# Predicted effects of mutations in a nanobody against *Aeromonas* leucyl/phenylalanyl-tRNA–protein transferase

## Starting design and how it sits

The target is leucyl/phenylalanyl-tRNA–protein transferase from *Aeromonas*, an enzyme that attaches leucine or phenylalanine to the N-terminus of proteins; the chain used may be one domain of it. Structures and outcomes alike are computed, not measured in a laboratory.

Target sequence: SPQSRASAAPDAYNTQQELHIGRSLQKCLRRTPFEIYINRAFDDVIAACAAPRRTASGTWISAPMIDAYRRLHRLGHAHSIEIWQDDQLQAGLYGLSLGRLFCGESMFSRIDNGAKLAMVALCRHFAGHGGALIDCQMQNDFLATLGVQEWPRQRFLTTLATLTRQPLQEGCWQPRRISL

The binder is a nanobody, numbered sequentially along the chain shown.

Starting design: QVQLVETGGGLVQAGGSLRLSCAASGRPFGLLAMAWFRQAPGTEREFVALIFKPGVALYADSVKGRFVISRDNDKNMAYLQMNSLKSEDTAIYYCGAGFGLRARKYLEPEGYDYWGQGTQVTVSS

Predicted complex (target, then binder):
Amino acid sequence: SPQSRASAAPDAYNTQQELHIGRSLQKCLRRTPFEIYINRAFDDVIAACAAPRRTASGTWISAPMIDAYRRLHRLGHAHSIEIWQDDQLQAGLYGLSLGRLFCGESMFSRIDNGAKLAMVALCRHFAGHGGALIDCQMQNDFLATLGVQEWPRQRFLTTLATLTRQPLQEGCWQPRRISL
Amino acid sequence: QVQLVETGGGLVQAGGSLRLSCAASGRPFGLLAMAWFRQAPGTEREFVALIFKPGVALYADSVKGRFVISRDNDKNMAYLQMNSLKSEDTAIYYCGAGFGLRARKYLEPEGYDYWGQGTQVTVSS
Repeated sequence: SPQSRASAAPDAYNTQQELHIGRSLQKCLRRTPFEIYINRAFDDVIAACAAPRRTASGTWISAPMIDAYRRLHRLGHAHSIEIWQDDQLQAGLYGLSLGRLFCGESMFSRIDNGAKLAMVALCRHFAGHGGALIDCQMQNDFLATLGVQEWPRQRFLTTLATLTRQPLQEGCWQPRRISL
Repeated sequence: QVQLVETGGGLVQAGGSLRLSCAASGRPFGLLAMAWFRQAPGTEREFVALIFKPGVALYADSVKGRFVISRDNDKNMAYLQMNSLKSEDTAIYYCGAGFGLRARKYLEPEGYDYWGQGTQVTVSS
């Protein structure tokens, strides 16, 4: 039916695959000092992701939904990956942890390559704790350059049934500084 | 796959109350966001309410304060308690479910992966 057409295939990244780190990002990793944090400033990350762009569009996320995510963070279900430089939050992403699946909701960046750095950090950190799949609901052209794929809906839903029942290793989302 | 079946619809007088139920089968229920949408003749499905975890529920402005969404993960059930019903609440009510909160899509049917067949609610004056 026409309604079945409106469903876009979810964009997913299998964390067992090697990320493609382009030359620009490799130079960034070698040159510019930055610090990566888990859950240090979740409220600041979601606020930054919700801030209006100067392009006239309203916010992507409503105030009730922002409040819902803050509550989920306090309950241990929503988490942030953050890129800090000179003690200032420069990029980040947030999402929901559902077993070995992470549902990425939104990201922001105030520096070149900031969003890519956050995604690389997420993928490596999550994989290191048994994470298997990242659902990128924030898909755009740059995520495709990292190897993120559109999955057929049926494959995605079948995979979810398995992964969401499987636990991560402990400490995956404990607030802390991490390294690549 | 998750399958959803709505029950509890019917005819009720304005000012009355009605409780809708949505039974889910299949996959782990507690990891889904459960939502209610409604559709009156000649309109698009519109968001009514969703719940993900206890204390994490959202409502359309038109029903806030009158409707309460809840869930029982042990029984794989979601509920919509509808109080102070108005004729404008007359519609087919659909239960939907999906993973995550769909921060940019929660008001849209496309944000949900599974749907029931709907249950009619008719509010008479």

All three CDRs of the starting design touch the target in the model. In CDR2, F52, K53, V56 and L58 lie along a target helix that includes P64, M65, A68 and L72, and the backbone of G55 hydrogen-bonds to the target's R71. In CDR1, R27, P28 and L31 rest on a second helix, at A161, R165 and T164. CDR3 spans the space between: F99 packs against L98, L160 and T164, L101 against M65 and Y69, and A103 against I61. R104 packs on W60 and hydrogen-bonds to S106 and the backbone of E105, Y106 hydrogen-bonds to S62, and D113 forms a salt bridge with R153. This design is the first parent.

## F to Y at position 52, G to A at position 55, Y to R at position 114

This mutant combines two CDR2 mutations, F to Y at position 52 and G to A at position 55, with Y to R at position 114 in CDR3. Predicted binding is greatly reduced, and the parent stays. In the parent, F52 packs on L72 and L96, the G55 backbone holds R71, and Y114 only grazes L157. The mutant's placement is too uncertain to say what replaces these contacts, so the loss cannot be assigned to any one mutation.

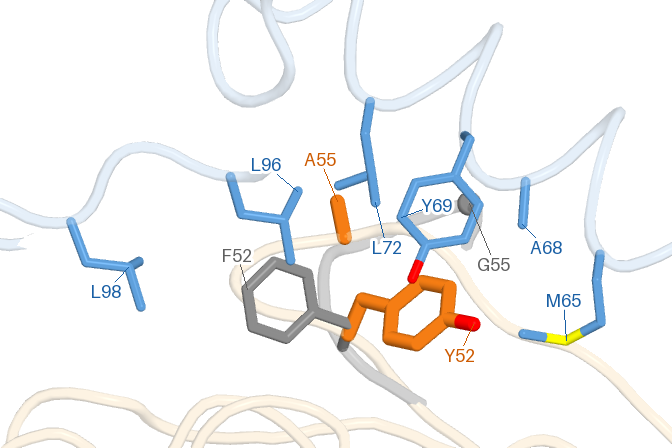
Close-up of F to Y at position 52 and G to A at position 55, old side chains gray and new ones orange, with target residues M65, A68, Y69, L72, L96 and L98 in blue. These views use one predicted model apiece and draw its polar contacts as dashes; the discussion ignores those that don't recur across predictions.

## L to K at position 50, F to K at position 99, R to I at position 104

The mutations here are L to K at position 50 in CDR2, and F to K at position 99 and R to I at position 104 in CDR3. The mutant ranks far worse in the prediction, so the parent is kept. Position 50 has no steady target contact either way. K99 makes only slight contact with L157 and L160, where F99 packed firmly, and I104 moves to L96 and C103, giving up R104's hydrogen bonds. The binder also adopts a different pose. A likely factor is the charged lysine replacing an aromatic ring among leucines, though the three mutations are not separated.

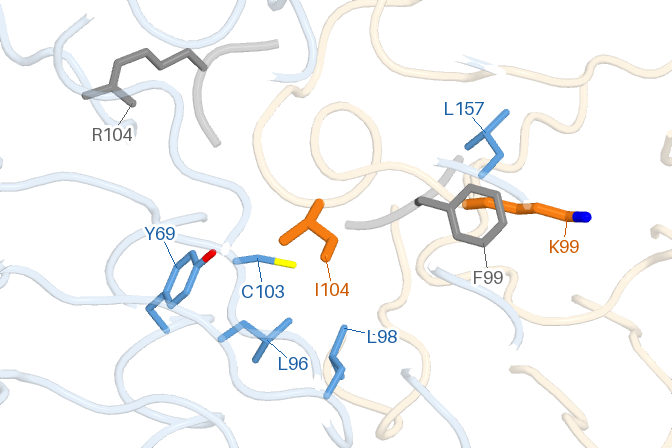
Close-up of R to I at position 104 and F to K at position 99, the old binder laid onto the new pose, with target residues Y69, L96, L98, C103 and L157.

## P to Q at position 54, L to W at position 58, L to F at position 101

P to Q at position 54 and L to W at position 58, both in CDR2, join L to F at position 101 in CDR3. The mutant comes out behind in the prediction, and the parent remains. Contacts are not simply lost: Q54 packs on L72 and H77, W58 on P64 and D67, and F101 leaves M65 and Y69 for D135, Q137 and F156. However, the pose shifts, and L31 and K53 lose their packing on T164 and L72. The contacts do not show which mutation is to blame.

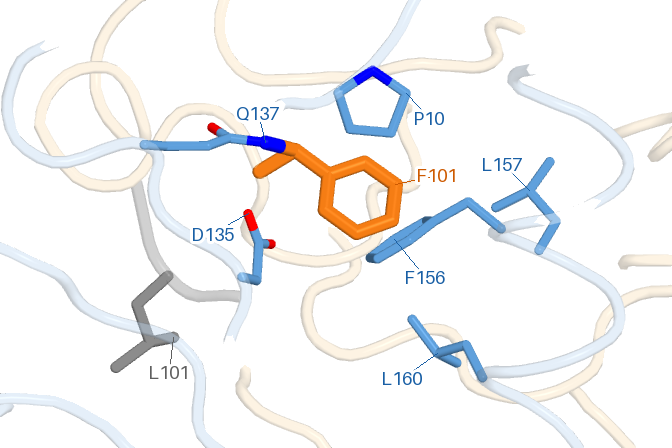
Close-up of L to F at position 101, the old binder laid onto the new pose, with target residues P10, D135, Q137, F156, L157 and L160.

## G to A at position 55

This mutant carries one mutation, G to A at position 55 in CDR2. It is expected to reduce affinity, and the parent is unchanged. A55 has no steady target contact, whereas the G55 backbone hydrogen-bonds to R71. The neighboring A57 backbone picks up a bond to R71, but the pose shifts, K53 leaves L72 and H77, and R104 loses its bond to the E105 backbone. Even one added methyl group may be too much for this tight turn.

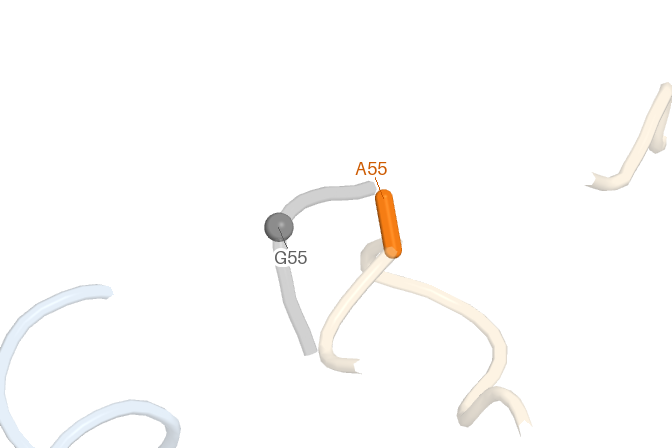
Close-up of G to A at position 55, the old binder laid onto the new pose, with no target residue close enough to be drawn.

## L to F at position 32, F to Y at position 99, G to Y at position 100

L to F at position 32 in CDR1 is combined with F to Y at position 99 and G to Y at position 100 in CDR3. Predicted binding is improved, and this mutant becomes the parent. L32 had no steady contact; F32 packs on L72, L96 and L98. G100 barely met L96 and L98; Y100 packs on C103, D135, F156 and L160 and hydrogen-bonds to D135. Y99 keeps L160 and adds A161 while giving up L98 and T164. The gain plausibly reflects more aromatic surface against a greasy patch, but the three mutations arrive together and none can be credited alone.

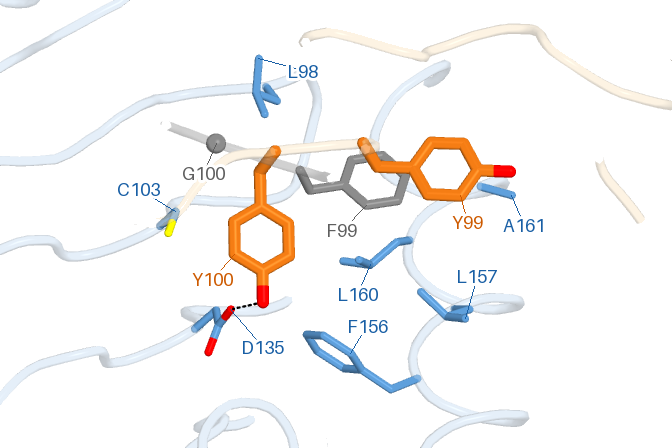
Close-up of F to Y at position 99 and G to Y at position 100, with target residues L98, C103, D135, F156, L157, L160 and A161.

## A to T at position 57

The single mutation is A to T at position 57 in CDR2. The mutant ranks worse in the prediction and is not carried forward. In the current parent the A57 backbone hydrogen-bonds to R71; T57 has no steady contact. The binder shifts, and F32 loses L96 and L98 while K53 gains L72 and H77. Threonine's extra bulk may disturb how this loop sits.

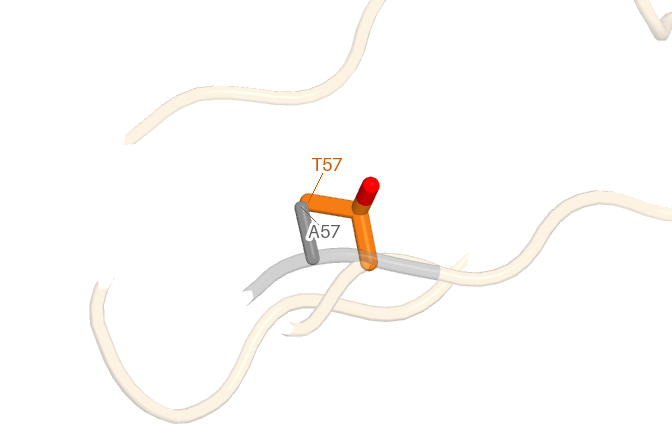
Close-up of A to T at position 57, with no target residue close enough to be drawn.

## G to D at position 111

Here G becomes D at position 111, late in CDR3. Predicted binding is greatly reduced, and the parent stays. Neither residue steadily touches the target. The pose shifts, with P54 leaving L72, L75 and H77 as K53 moves onto L72 and H77. These contacts do not explain so large a drop; strain within the loop, from swapping a flexible glycine for a bulkier charged residue, is one possibility.

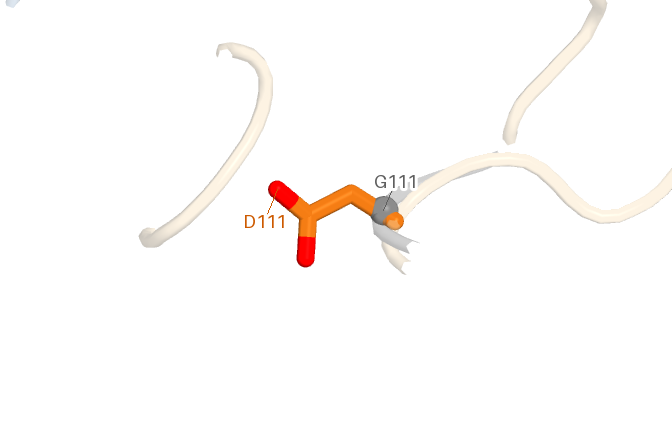
Close-up of G to D at position 111, the old binder laid onto the new pose, with no target residue close enough to be drawn.

## G to D at position 30, R to G at position 102, Y to F at position 114

This mutant pairs G to D at position 30 in CDR1 with two CDR3 mutations, R to G at position 102 and Y to F at position 114. It falls far behind in the prediction, leaving the parent in place. R102 packs on and hydrogen-bonds to Q137; G102 has no side chain to do either and only brushes M65 and E105. Positions 30 and 114 make slight contact at most. F32 also leaves L96 and L98 as the pose shifts. Losing the arginine may contribute, but the mutations are not separated.

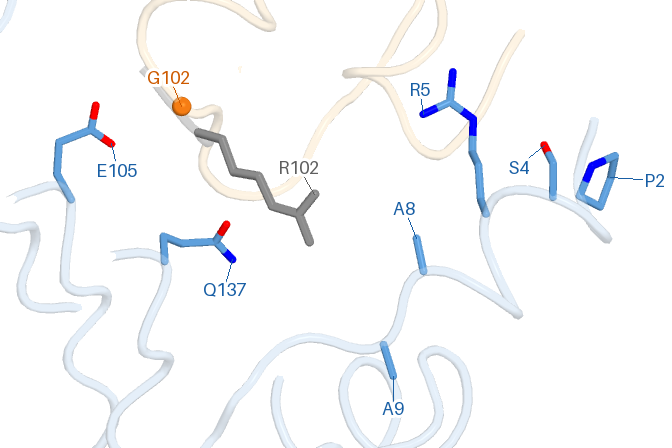
Close-up of R to G at position 102, with target residues P2, S4, R5, A8, A9, E105 and Q137.

## Y to R at position 114

Y to R at position 114 in CDR3 is now made alone. It is expected to reduce affinity, so the parent is retained. Y114 lightly touches R5 and L157, and R114 has no steady contact. Elsewhere, Y99 loses A161 and the D113 backbone loses its hydrogen bond to R153. A positive charge is probably unwelcome near the target's own arginines.

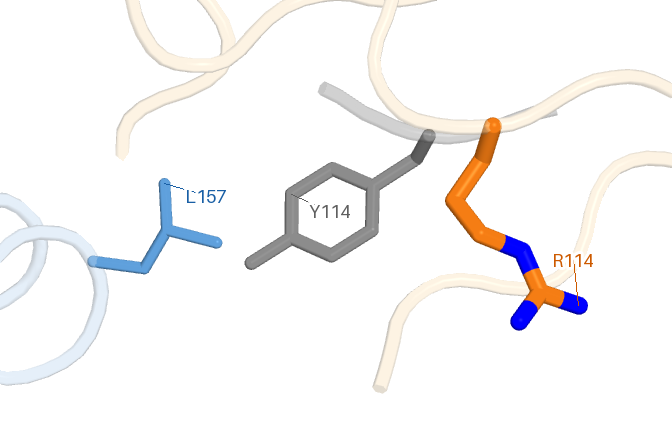
Close-up of Y to R at position 114, with target residue L157.

## G to A at position 30

In CDR1, G changes to A at position 30. The mutant comes out behind in the prediction, and the parent is unchanged. G30 barely meets T164, and A30 has no steady contact, so little is lost on the spot. The larger change is a shift in which F32 loses L96 and L98, while L31 gains T164. The added methyl group may alter the loop that positions F32.

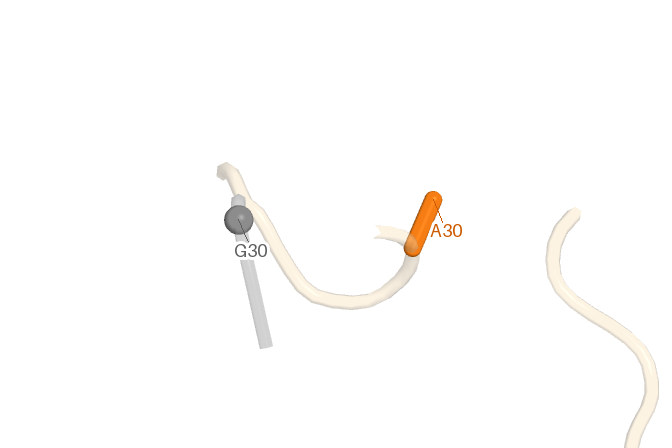
Close-up of G to A at position 30, the old binder laid onto the new pose, with no target residue close enough to be drawn.

## F to S at position 29

This CDR1 mutation is F to S at position 29. Predicted binding is improved, and the mutant becomes the new parent. F29 packs on R165, which S29 barely reaches, so the local contact shrinks. The gains lie elsewhere: Y100 adds L98, R102 forms a salt bridge with D135, and R104 hydrogen-bonds to Q137. Small, polar serine may suit the edge beside a charged arginine better than an exposed ring, though the contacts do not show how it leads to the distant gains.

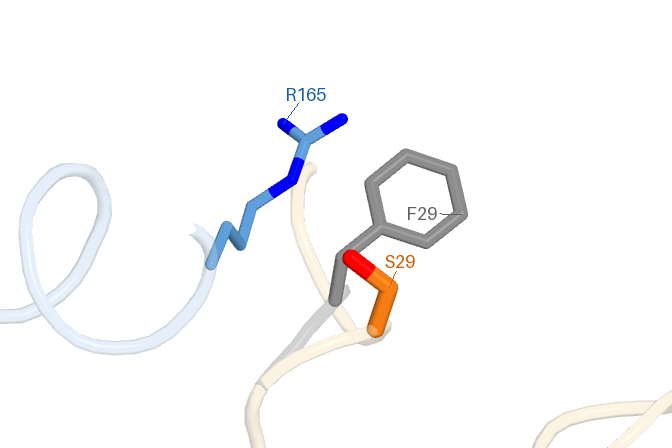
Close-up of F to S at position 29, with target residue R165.

## P to E at position 54

P is replaced by E at position 54 in CDR2. The mutant ranks worse in the prediction, and the parent stays. E54 gains a hydrogen bond to H77 but trades packing on L72 for L75. V56 also loses L72, and Y100 loses L98. A charged side chain is probably a poor match for leucines, even with a histidine close by.

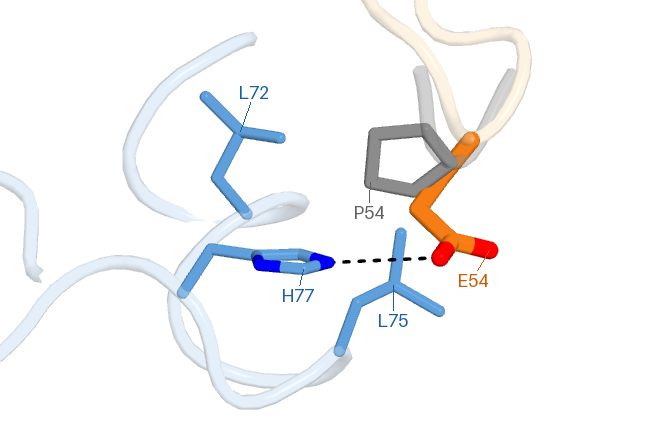
Close-up of P to E at position 54, with target residues L72, L75 and H77.

## R to S at position 102

The mutation is R to S at position 102 in CDR3. Predicted binding is essentially unchanged, and the parent is kept. R102 forms a salt bridge with D135 and packs on Q137; S102 instead hydrogen-bonds to E105, while R104 loses its contacts with Q137. The new polar contact may roughly offset the lost ones.

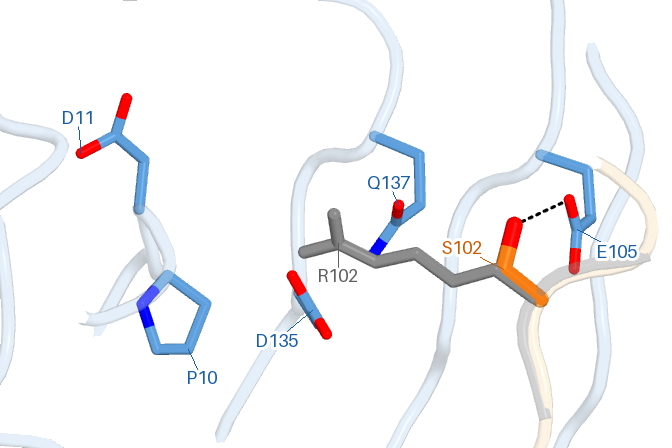
Close-up of R to S at position 102, with target residues P10, D11, E105, D135 and Q137.

## Y to S at position 99, R to D at position 102, Y to G at position 106

Three CDR3 mutations are combined: Y to S at position 99, R to D at position 102 and Y to G at position 106. The mutant is expected to reduce affinity, and the parent remains. S99 keeps L160 but loses A161, D102 sits near the like-charged E105, and G106 gives up Y106's hydrogen bond to S62. Repulsion at position 102 and lost aromatic surface are both plausible causes, and the mutant cannot rank them.

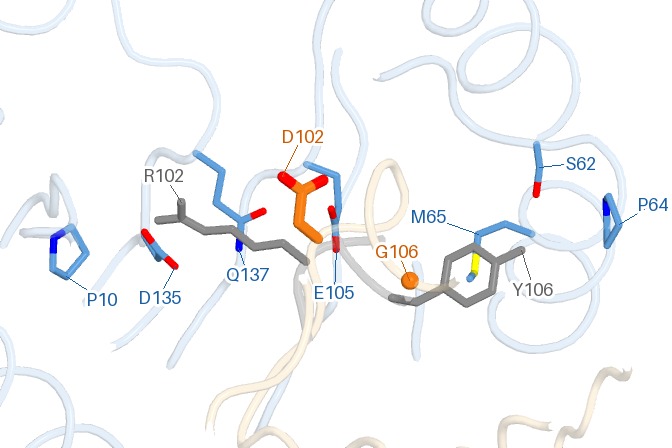
Close-up of R to D at position 102 and Y to G at position 106, with target residues P10, S62, P64, M65, E105, D135 and Q137.

## F to T at position 32, F to W at position 52, A to H at position 103

The mutations are F to T at position 32 in CDR1, F to W at position 52 in CDR2 and A to H at position 103 in CDR3. Predicted binding is greatly reduced, and the parent is not replaced. T32 keeps only L98 of the four residues F32 packs on: L72, H77, L96 and L98. W52 holds M65 and L72 and adds A68. H103 loses A103's packing on I61, M65 and Y69, and its backbone bonds to Q137 instead of E105. Less hydrophobic contact at positions 32 and 103 may explain the drop, but the shares are unknown.

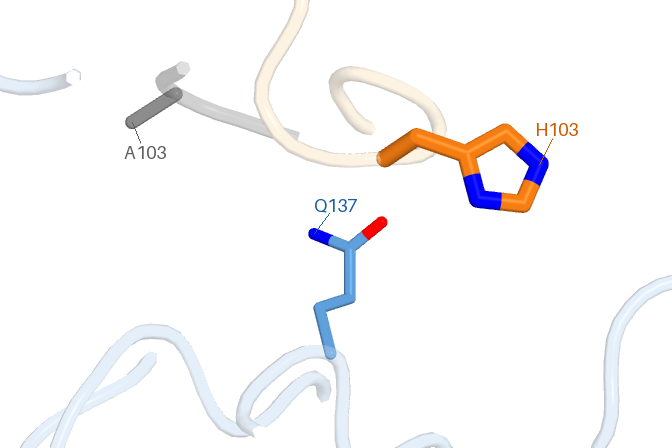
Close-up of A to H at position 103, the old binder laid onto the new pose, with target residue Q137.

## The best design

The best design overall is the mutant with F to S at position 29, which also carries L to F at position 32, F to Y at position 99 and G to Y at position 100. It ranks far better than the starting design in the prediction, with a confidently modelled interface.

Final design: QVQLVETGGGLVQAGGSLRLSCAASGRPSGLFAMAWFRQAPGTEREFVALIFKPGVALYADSVKGRFVISRDNDKNMAYLQMNSLKSEDTAIYYCGAGYYLRARKYLEPEGYDYWGQGTQVTVSS

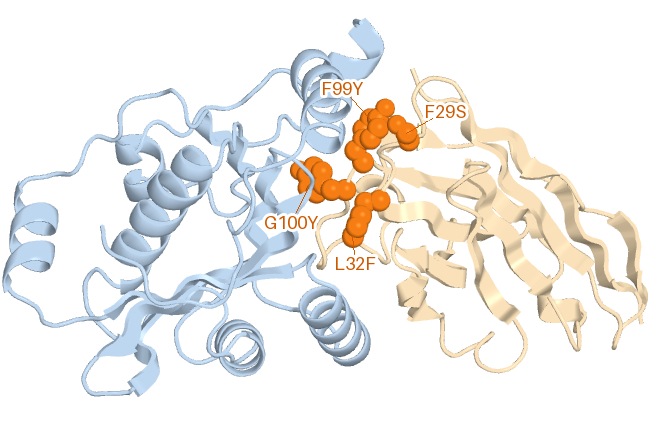
The whole final complex, target pale blue and binder pale orange, with the side chains that differ from the start shown as orange spheres.

## What this target wants from a binder

The predictions favor aromatic side chains over the target's hydrophobic patch. F32 covers L72, H77, L96 and L98, while Y100 reaches L98, L101, C103, F156 and L160 and also hydrogen-bonds to D135. Y99 rests on L160 and A161; K and S at this position both appear in lower-ranked mutants, though always with other mutations.

Along the helix from P64 to L72, the predictions favor keeping CDR2 hydrophobic, with F52, V56 and L58. Y and W at position 52, and W at position 58, occur only in combinations that rank worse, so their own effects are unproven. P54 is better left nonpolar: E alone lowers the ranking, and Q does no better in company.

The polar rim calls for matched partners. Y106 bonds to S62, R104 to Q137, and D113 pairs with R153. Position 102 is more tolerant, since S ranks level with R; D, near E105, and G appear only in weaker combinations. At position 103, small A fits against I61, M65 and Y69.

Residues with little side-chain contact still matter. Single mutations of G30, G55 and A57 to slightly larger residues all rank worse, and D at position 111 ranks far worse. R at position 114 is also best avoided. Position 29 is the exception, where S is predicted to do better than F beside R165.